Changes to an antibody Fv against a DUF1257 protein

A loop histidine stood out at the binding site, held by the starting antibody's light chain through both hydrogen bonds and packing. It belonged to the target, a DUF1257 domain-containing protein from a Bdellovibrionales bacterium. All structures and binding outcomes here were computed, not measured.

Target sequence: MSHFSEIQTNLKNKTALQAALKRMGFEIEESASGVDVRGFFGDSVKADFKVLTRTHYDIGFKLNAQGSYEVIGDWELLPNVSGIEEEAFTQDLKREYAREVIVQLAQEKGYEIAVTENEESKDIELVVSQW

Starting Fv: VH: QVQLQQSDAELVKPGASVKISCKASGYNNKYYDIHWVKQKPEQGLEWIGYIKMLNGGTKYNEKFKGKATLTADKSSSTAYMQLNSLTSEDSAVYFCKMEPLDYWGQGTTLTVSS VL: DIVMTQSQKFMSTSLGNRVSVTCKASQNIGKVLAWFQQKPGQSPKTLIYSASTRMSGVPDRFTGSGSGTDFTLTINNVQSEDLAEYFCQQEASLPFTFGGGTKLEIK

Backbone model:
């Protein structure tokens, strides 16, 4: 049987979500008809887009009825063949997403932004300027 | 390009310990693990375990618990394997391997002789 | 532990021939199987992952097939550079385990 599970999120902005994933070093695959998320037995489930893990398993993203993205994957087995672990990946994604939302808002308002990450605390620090 | 560079061959006495290094370079993603594999001459491959470079989490083949200890220095992108209480059965070539991308180190030959 | 069995320890063939290296898992591993090539004095190199997906740069004369417990690496049009040992590995369950290897000799 499939080991697929879904992580619920409150992430709604697709552009910010995809930018965050690219910032994290992932390539994205998307199709108008959806993409297949591979699982353990060679089975799959549909998602709106996925990241390429270059392993036996995919990580998919599917918009739910509340307009938020669910993160779909074989979270039991993927960690053993990749550097990806559910909790760490999800925390990094939420942090990078928040950064991208702020960057996009600031760019829409014409601000310049310098973004840094504190190596010890993992806090994202923003310097916003206006000219 | 991605490269895994392992430390030089070691010749050691029984009962000693050794620490083999594996330095990753040329990879821009932080989501990778270093796996370790043992190969004895004329024999197959044995998986020892992995260490997650992101958070230091480890998994071991039960056969190697107590024999091998995996550590990492994230800032230098270097994984380490310490082998304890060495015997002639530990004489082998040891490889590191990156996952998810399939890059292998050049191997480190360990010779344990009395 | 999942036992991976390569019943053929040695195989001998001629240039241009087709050979098949088999691998059997002691339990269902889906398609979570990789094939490695190791030339004398070198590190292993992954040829195929997920049972049938070739790694970038691997010639298309290497094909993988199978799922569940029975897997095959097929080498079409064998070339002199294919002199190597071939291993399968399952990555479905810890500890990861390798087959005993199949040495391909070219006459």
């Amino acid at each position: 049987m499939s080991h697929f599970s879904e992580i619920q999120t409150n992430l709604k902005n697709k552009t910010a979500l995809q930018a965050a994933l690219k910032r994290m070093g992932f390539e994205i695959e998307e199709s108008a008809s959806g993409v297949d998320v591979r699982g353990f037995f060679g089975d799959s489930v549909k998602a709106d887009f996925k990241v390429l893990t270059r392993t036996h398993y995919d990580i998919g993203f599917k918009l739910n009825a509340q307009g938020s993205y669910e993160v779909i994957g074989d979270w039991e087995l993927l960690p053993n063949v990749s550097g990806i672990e559910e909790e760490a990946f999800t925390q990094d994604l939420k942090r990078e997403y928040a950064r991208e939302v702020i960057v996009q808002l600031a760019q829409e308002k014409g601000y310049e932004i310098a973004v840094t990450e504190n190596e010890e605390s993992k806090d994202i620090e923003l310097v916003v300027s206006q000219w | 390009q991605v490269q895994l560079q392992q430390s030089d061959a070691e010749l050691v006495k029984p009962g000693a310990s050794v620490k083999i290094s594996c330095k990753a370079s040329g990879y821009n993603n932080k989501y990778y693990d270093i796996h370790w594999v043992k190969q004895k001459p004329e024999q197959g491959l044995e998986w020892i375990g992995y260490i997650k470079m992101l958070n230091g989490g480890t998994k071991y083949n039960e056969k190697f618990k107590g024999k091998a200890t995996l550590t990492a220095d994230k800032s230098s992108s270097t994984a380490y394997m310490q082998l304890n209480s060495l015997t002639s059965e530990d004489s082998a070539v040891y490889f590191c391997k990156m996952e998810p991308l399939d890059y292998w180190g050049q191997g480190t030959t360990l010779t344990v002789s009395s | 532990d999942i036992v991976m069995t390569q019943s053929q320890k040695f195989m001998s063939t001629s240039l241009g021939n087709r050979v098949s290296v088999t691998c059997k898992a002691s339990q269902n591993i889906g398609k979570v199987l990789a094939w490695f090539q190791q030339k004398p004095g070198q590190s292993p190199k992954t040829l195929i992952y997920s049972a049938s997906t070739r790694m970038s740069g691997v010639p298309d004369r290497f094909t993988g097939s199978g799922s569940g417990t029975d897997f095959t690496l097929t080498i079409n049009n064998v070339q002199s550079e294919d002199l190597a040992e071939y291993f399968c590995q399952q990555e479905a369950s810890l500890p990861f385990t390798f087959g005993g290897g199949t040495k391909l000799e070219i006459k």

HC and LC mark the binder's heavy and light chains, each numbered sequentially. Residues without either prefix are the target's.

The first mutant was HC D33L in CDR-H1, where the aspartate only grazed target P79, S82 and G83. For this variant, predicted affinity stayed about level with the start, which remained the running best. The leucine packed against V81, S82 and G83, but several contacts with N80 disappeared, perhaps cancelling the gain.

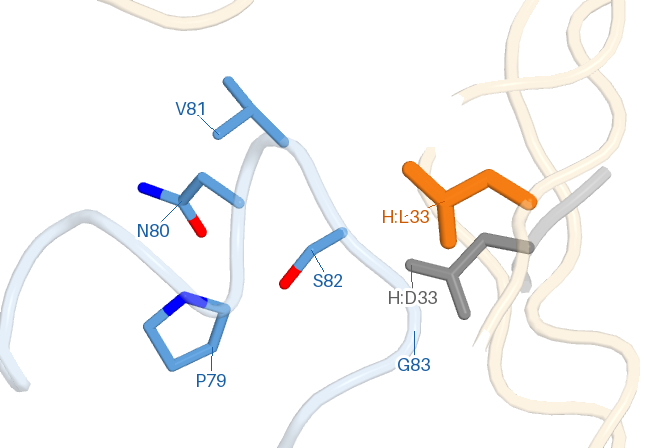
HC D33L, with the old side chain gray, the new one orange and target P79 through G83 blue. Throughout, dashed lines are the polar contacts of just the one model drawn; a bond that most other predictions lack is treated as absent in the text.

LC L94Q changed a CDR-L3 leucine that rested on target N80. It tended to worsen modelled binding. The glutamine hardly reached N80, and HC Y50 lost its hydrogen bond there, suggesting that nonpolar packing supported this patch better than a flexible amide.

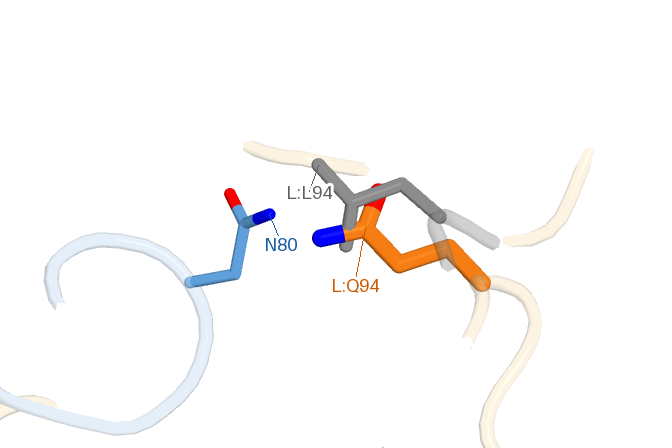
LC L94Q beside target N80.

HC Y31K replaced a CDR-H1 tyrosine that lay against target M24, F26, G83 and I84 and hydrogen-bonded to D92. With lysine swapped in, the Fv ended up a far weaker predicted binder. No reliable pose emerged, but a charged chain was probably a poor substitute for a ring on this largely hydrophobic patch.

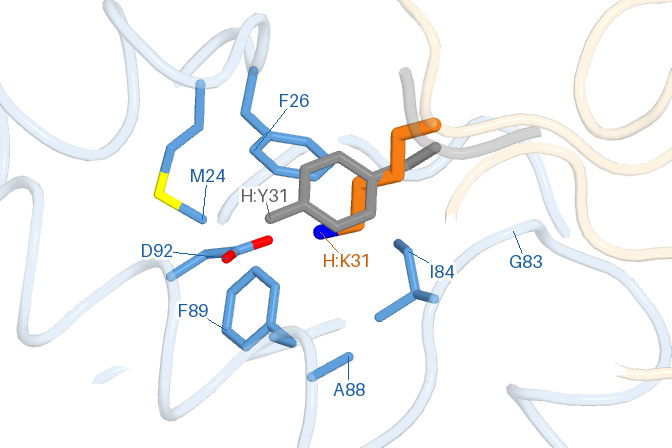
HC Y31K laid onto the earlier pose, among target M24, F26, G83, I84 and D92.

HC P100A removed a CDR-H3 proline that packed against target R54 and S82. It likely left complex formation about unaffected. The alanine merely brushed V81, though new contacts elsewhere, including a hydrogen bond from LC T53 to target R38, may have compensated.

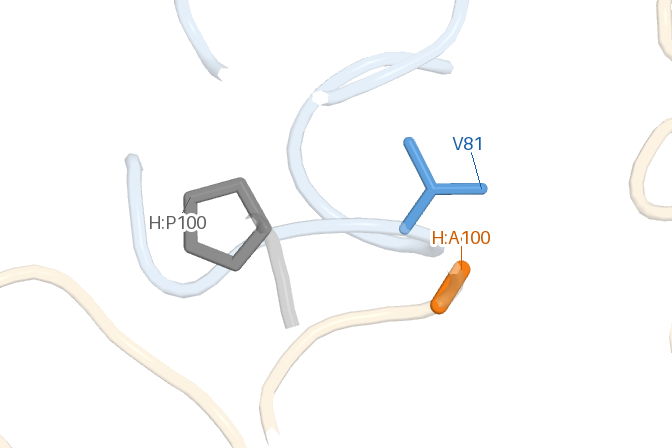
HC P100A near target V81, with the old binder laid onto the new pose.

HC L54F altered a CDR-H2 leucine in marginal contact with target A88. Predicted affinity relative to the running best fell sharply. The complex could not be modelled with confidence, so crowding by the rigid ring was only a guess.

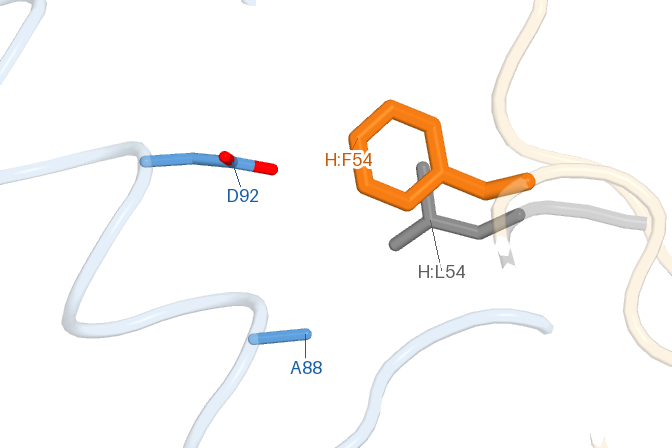
HC L54F laid onto the earlier pose, near target A88 and D92.

Next came LC L33I in CDR-L1, where the leucine scarcely met target H56. This change tended to leave modelled binding alone. The isoleucine had no stable contact with the target, and there had probably been little to lose.

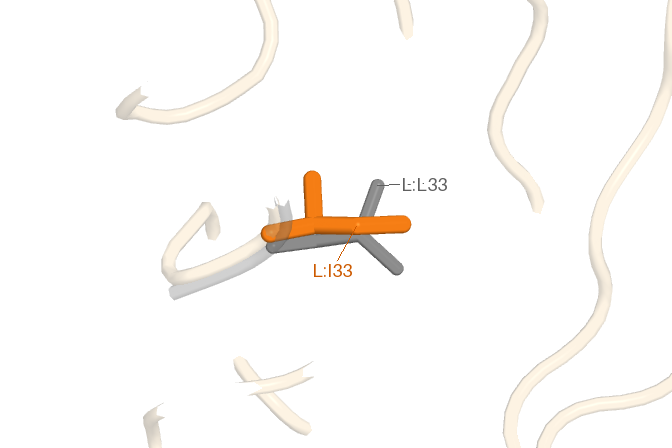
LC L33I, with no target residue close enough to draw.

HC K52N shortened a CDR-H2 lysine that hydrogen-bonded to the backbone of target P79 and S82 and leaned on E85. The swap produced a stronger predicted binder, which became the running best. The asparagine hydrogen-bonded to E85, and HC H35 gained a bond to the N80 backbone. The compact amide may have let the heavy chain settle more snugly.

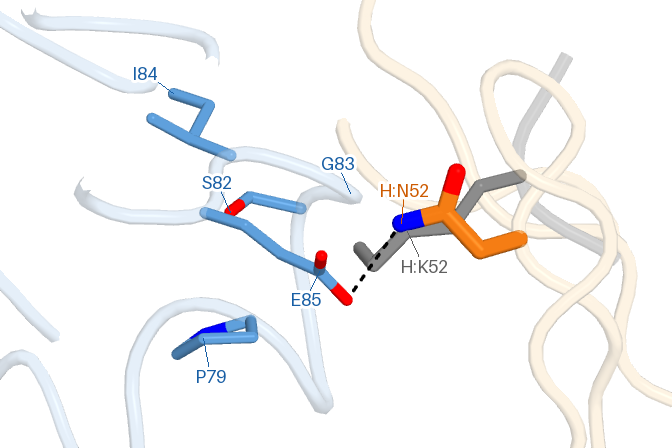
HC K52N with target P79, S82, G83, I84 and E85.

On that background, LC F96D replaced a CDR-L3 ring lying against target N80 and V81. It likely made little difference to complex formation and was not kept. The aspartate hydrogen-bonded to N80, as did the LC E91 backbone, plausibly offsetting the lost packing and the hydrogen bonds lost elsewhere.

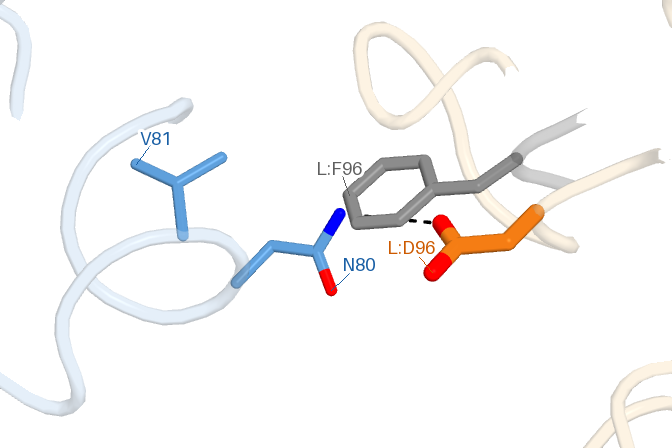
LC F96D beside target N80 and V81.

HC N29S trimmed a CDR-H1 asparagine that, in the running best, hydrogen-bonded to the backbone of target M24. For this variant, computed affinity dropped steeply. The serine held no steady contact, and HC Y31 came away from G83. Serine may have been too short to pin this end of the loop.

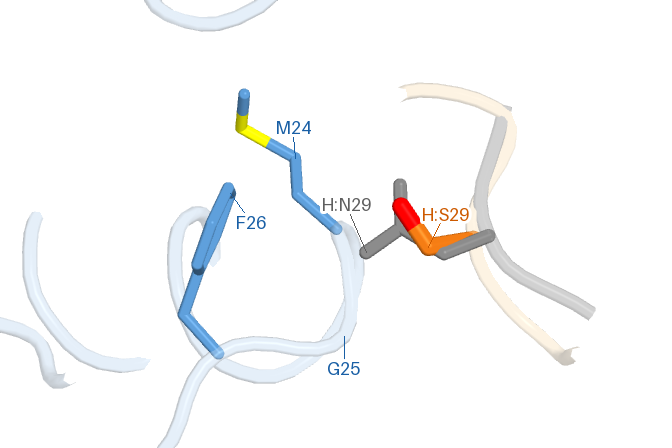
HC N29S near target M24, G25 and F26.

LC I29L changed a CDR-L1 isoleucine that just skimmed target F40. It tended to worsen predicted binding greatly. There was no trustworthy pose, and so faint a contact did not explain the loss. The different branching possibly disturbed the loop's shape.

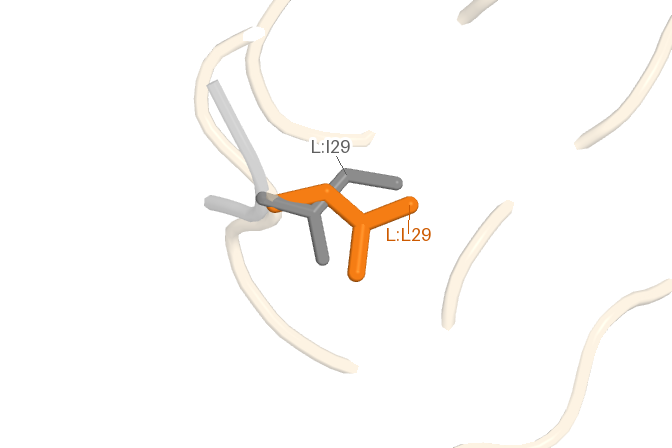
LC I29L, with no target residue within drawing range.

HC Y32H exchanged a CDR-H1 tyrosine that lightly touched target S82 and G83. With histidine in place, the Fv came out a much weaker predicted binder. It could not be placed confidently on the target, and the contacts offered no explanation, although the tyrosine may have braced its own loop.

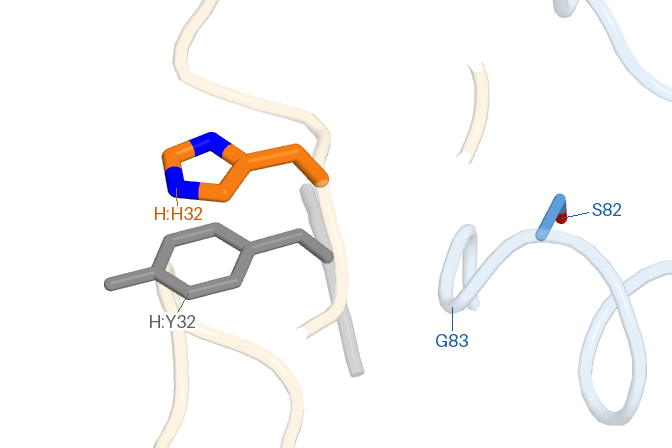
HC Y32H beside target S82 and G83.

HC E99T replaced a CDR-H3 glutamate that packed against target V81. It likely favored complex formation, and it joined HC K52N in the running best. The threonine kept the packing and added a hydrogen bond to the V81 backbone. A small, neutral donor probably suited this spot better than a carboxylate.

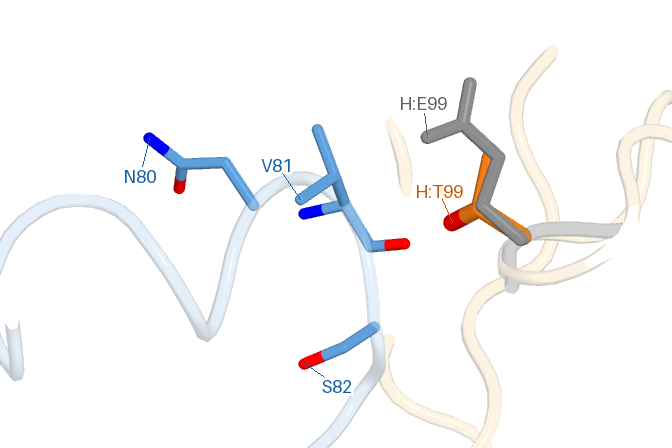
HC E99T with target N80, V81 and S82.

HC T99I then changed that threonine, which both packed against and hydrogen-bonded to target V81. Expected affinity relative to the running best fell. The isoleucine still rested on V81 but lacked the bond, and some other contacts lapsed. Since both side chains are beta-branched, the comparison pointed to the hydroxyl, though added bulk may also have mattered.

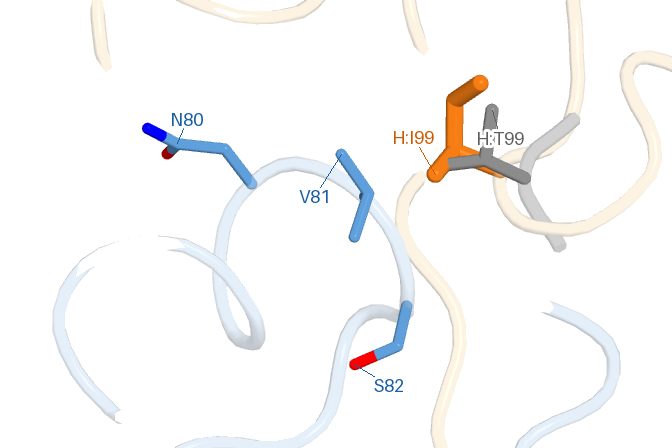
HC T99I with target N80, V81 and S82.

HC N29R revisited the CDR-H1 asparagine, by now only loosely touching target M24, G25 and F26. It tended to make modelled binding far worse, and no dependable pose was found. With serine also faring badly, the position seemed to need asparagine's particular size and geometry.

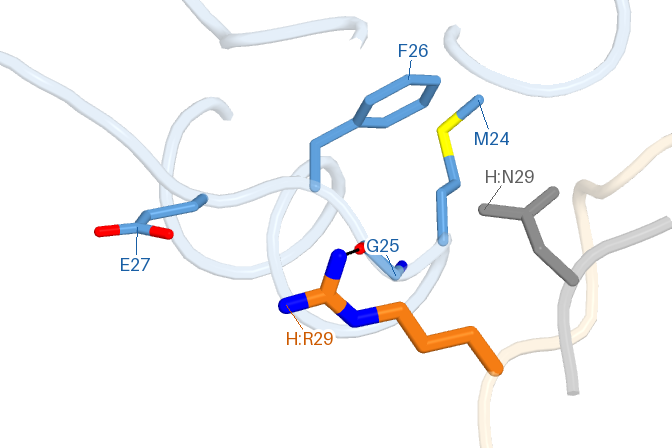
HC N29R near target M24, G25, F26 and E27.

HC D33L came up again, with the aspartate now hydrogen-bonded to the backbone of target G83. With leucine swapped in, the Fv ended up a stronger predicted binder and became the running best. The leucine lay along N80, V81, S82 and G83, while HC Y32 gained a backbone-to-backbone bond with S82 and HC N29 bonded to the M24 backbone again. This change had earlier been neutral, so HC K52N, HC E99T or both had presumably made the surroundings more receptive to it.

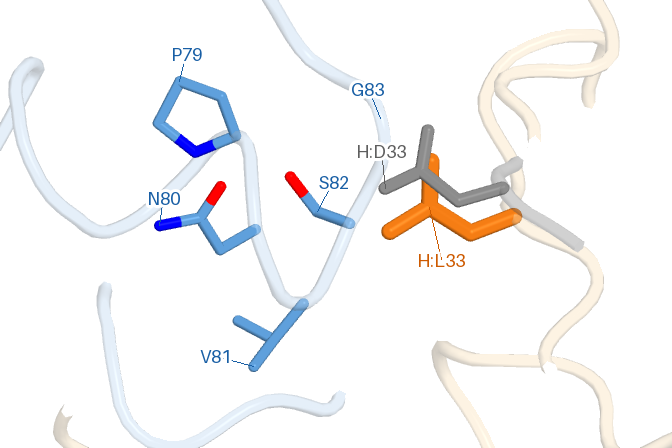
HC D33L along target P79, N80, V81, S82 and G83.

LC G30K put a side chain on a CDR-L1 glycine that barely reached target F40. It likely disfavored complex formation. The lysine packed against F41, but LC F96 lost its contact with V81. A gain at the rim may have come at the expense of the center, or the loop may have needed glycine's flexibility.

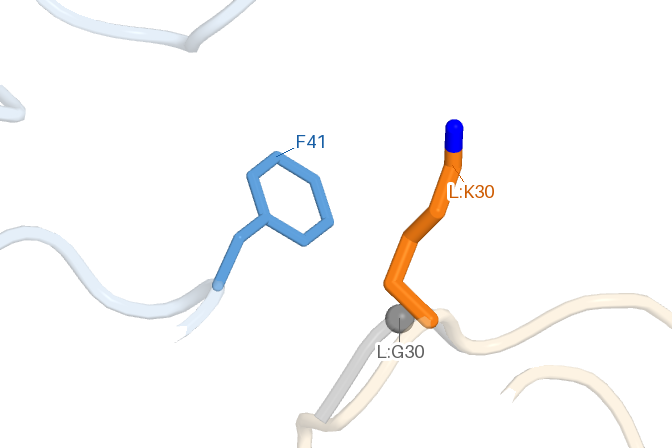
LC G30K near target F41, with the old binder laid onto the new pose.

The best design overall was HC D33L + HC K52N + HC E99T. It was predicted to bind far better than the start, with a confidently modelled interface.

Final Fv: VH: QVQLQQSDAELVKPGASVKISCKASGYNNKYYLIHWVKQKPEQGLEWIGYINMLNGGTKYNEKFKGKATLTADKSSSTAYMQLNSLTSEDSAVYFCKMTPLDYWGQGTTLTVSS VL: DIVMTQSQKFMSTSLGNRVSVTCKASQNIGKVLAWFQQKPGQSPKTLIYSASTRMSGVPDRFTGSGSGTDFTLTINNVQSEDLAEYFCQQEASLPFTFGGGTKLEIK

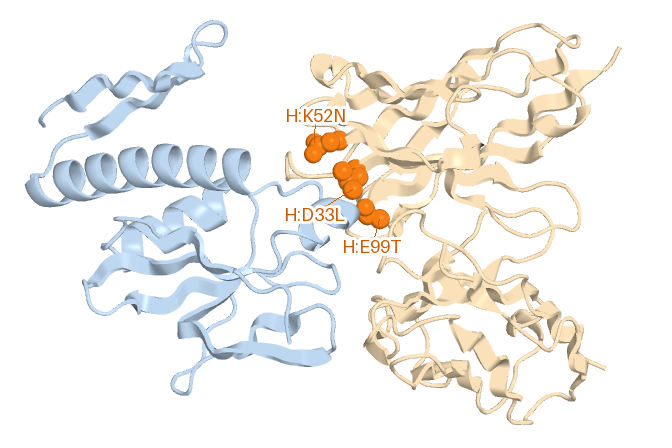
The final complex, with the target pale blue, the binder pale orange and the changed side chains as orange spheres.

The predictions favored a binder that met target N80 through E85 with uncharged side chains at the changed positions: leucine at HC 33 for packing, a short amide at HC 52 for E85 and the G83 backbone, and a small hydroxyl at HC 99 for the V81 backbone. They also favored keeping aromatic HC Y31 against F26, I84 and F89, HC N29 on the M24 and G25 backbone, and nonpolar LC L94 on N80. The salt bridge from HC K30 to target D92 and the hydrogen bond from LC S50 to target H56 were present in the final model but untested. HC P100, LC L33 and LC F96 each tolerated the one change tried. The models argued against lysine at HC 31, isoleucine at HC 99, and the assumption that faint contact makes a residue free to change, since the substitutions at HC Y32, HC L54, LC I29 and LC G30 all weakened predicted binding.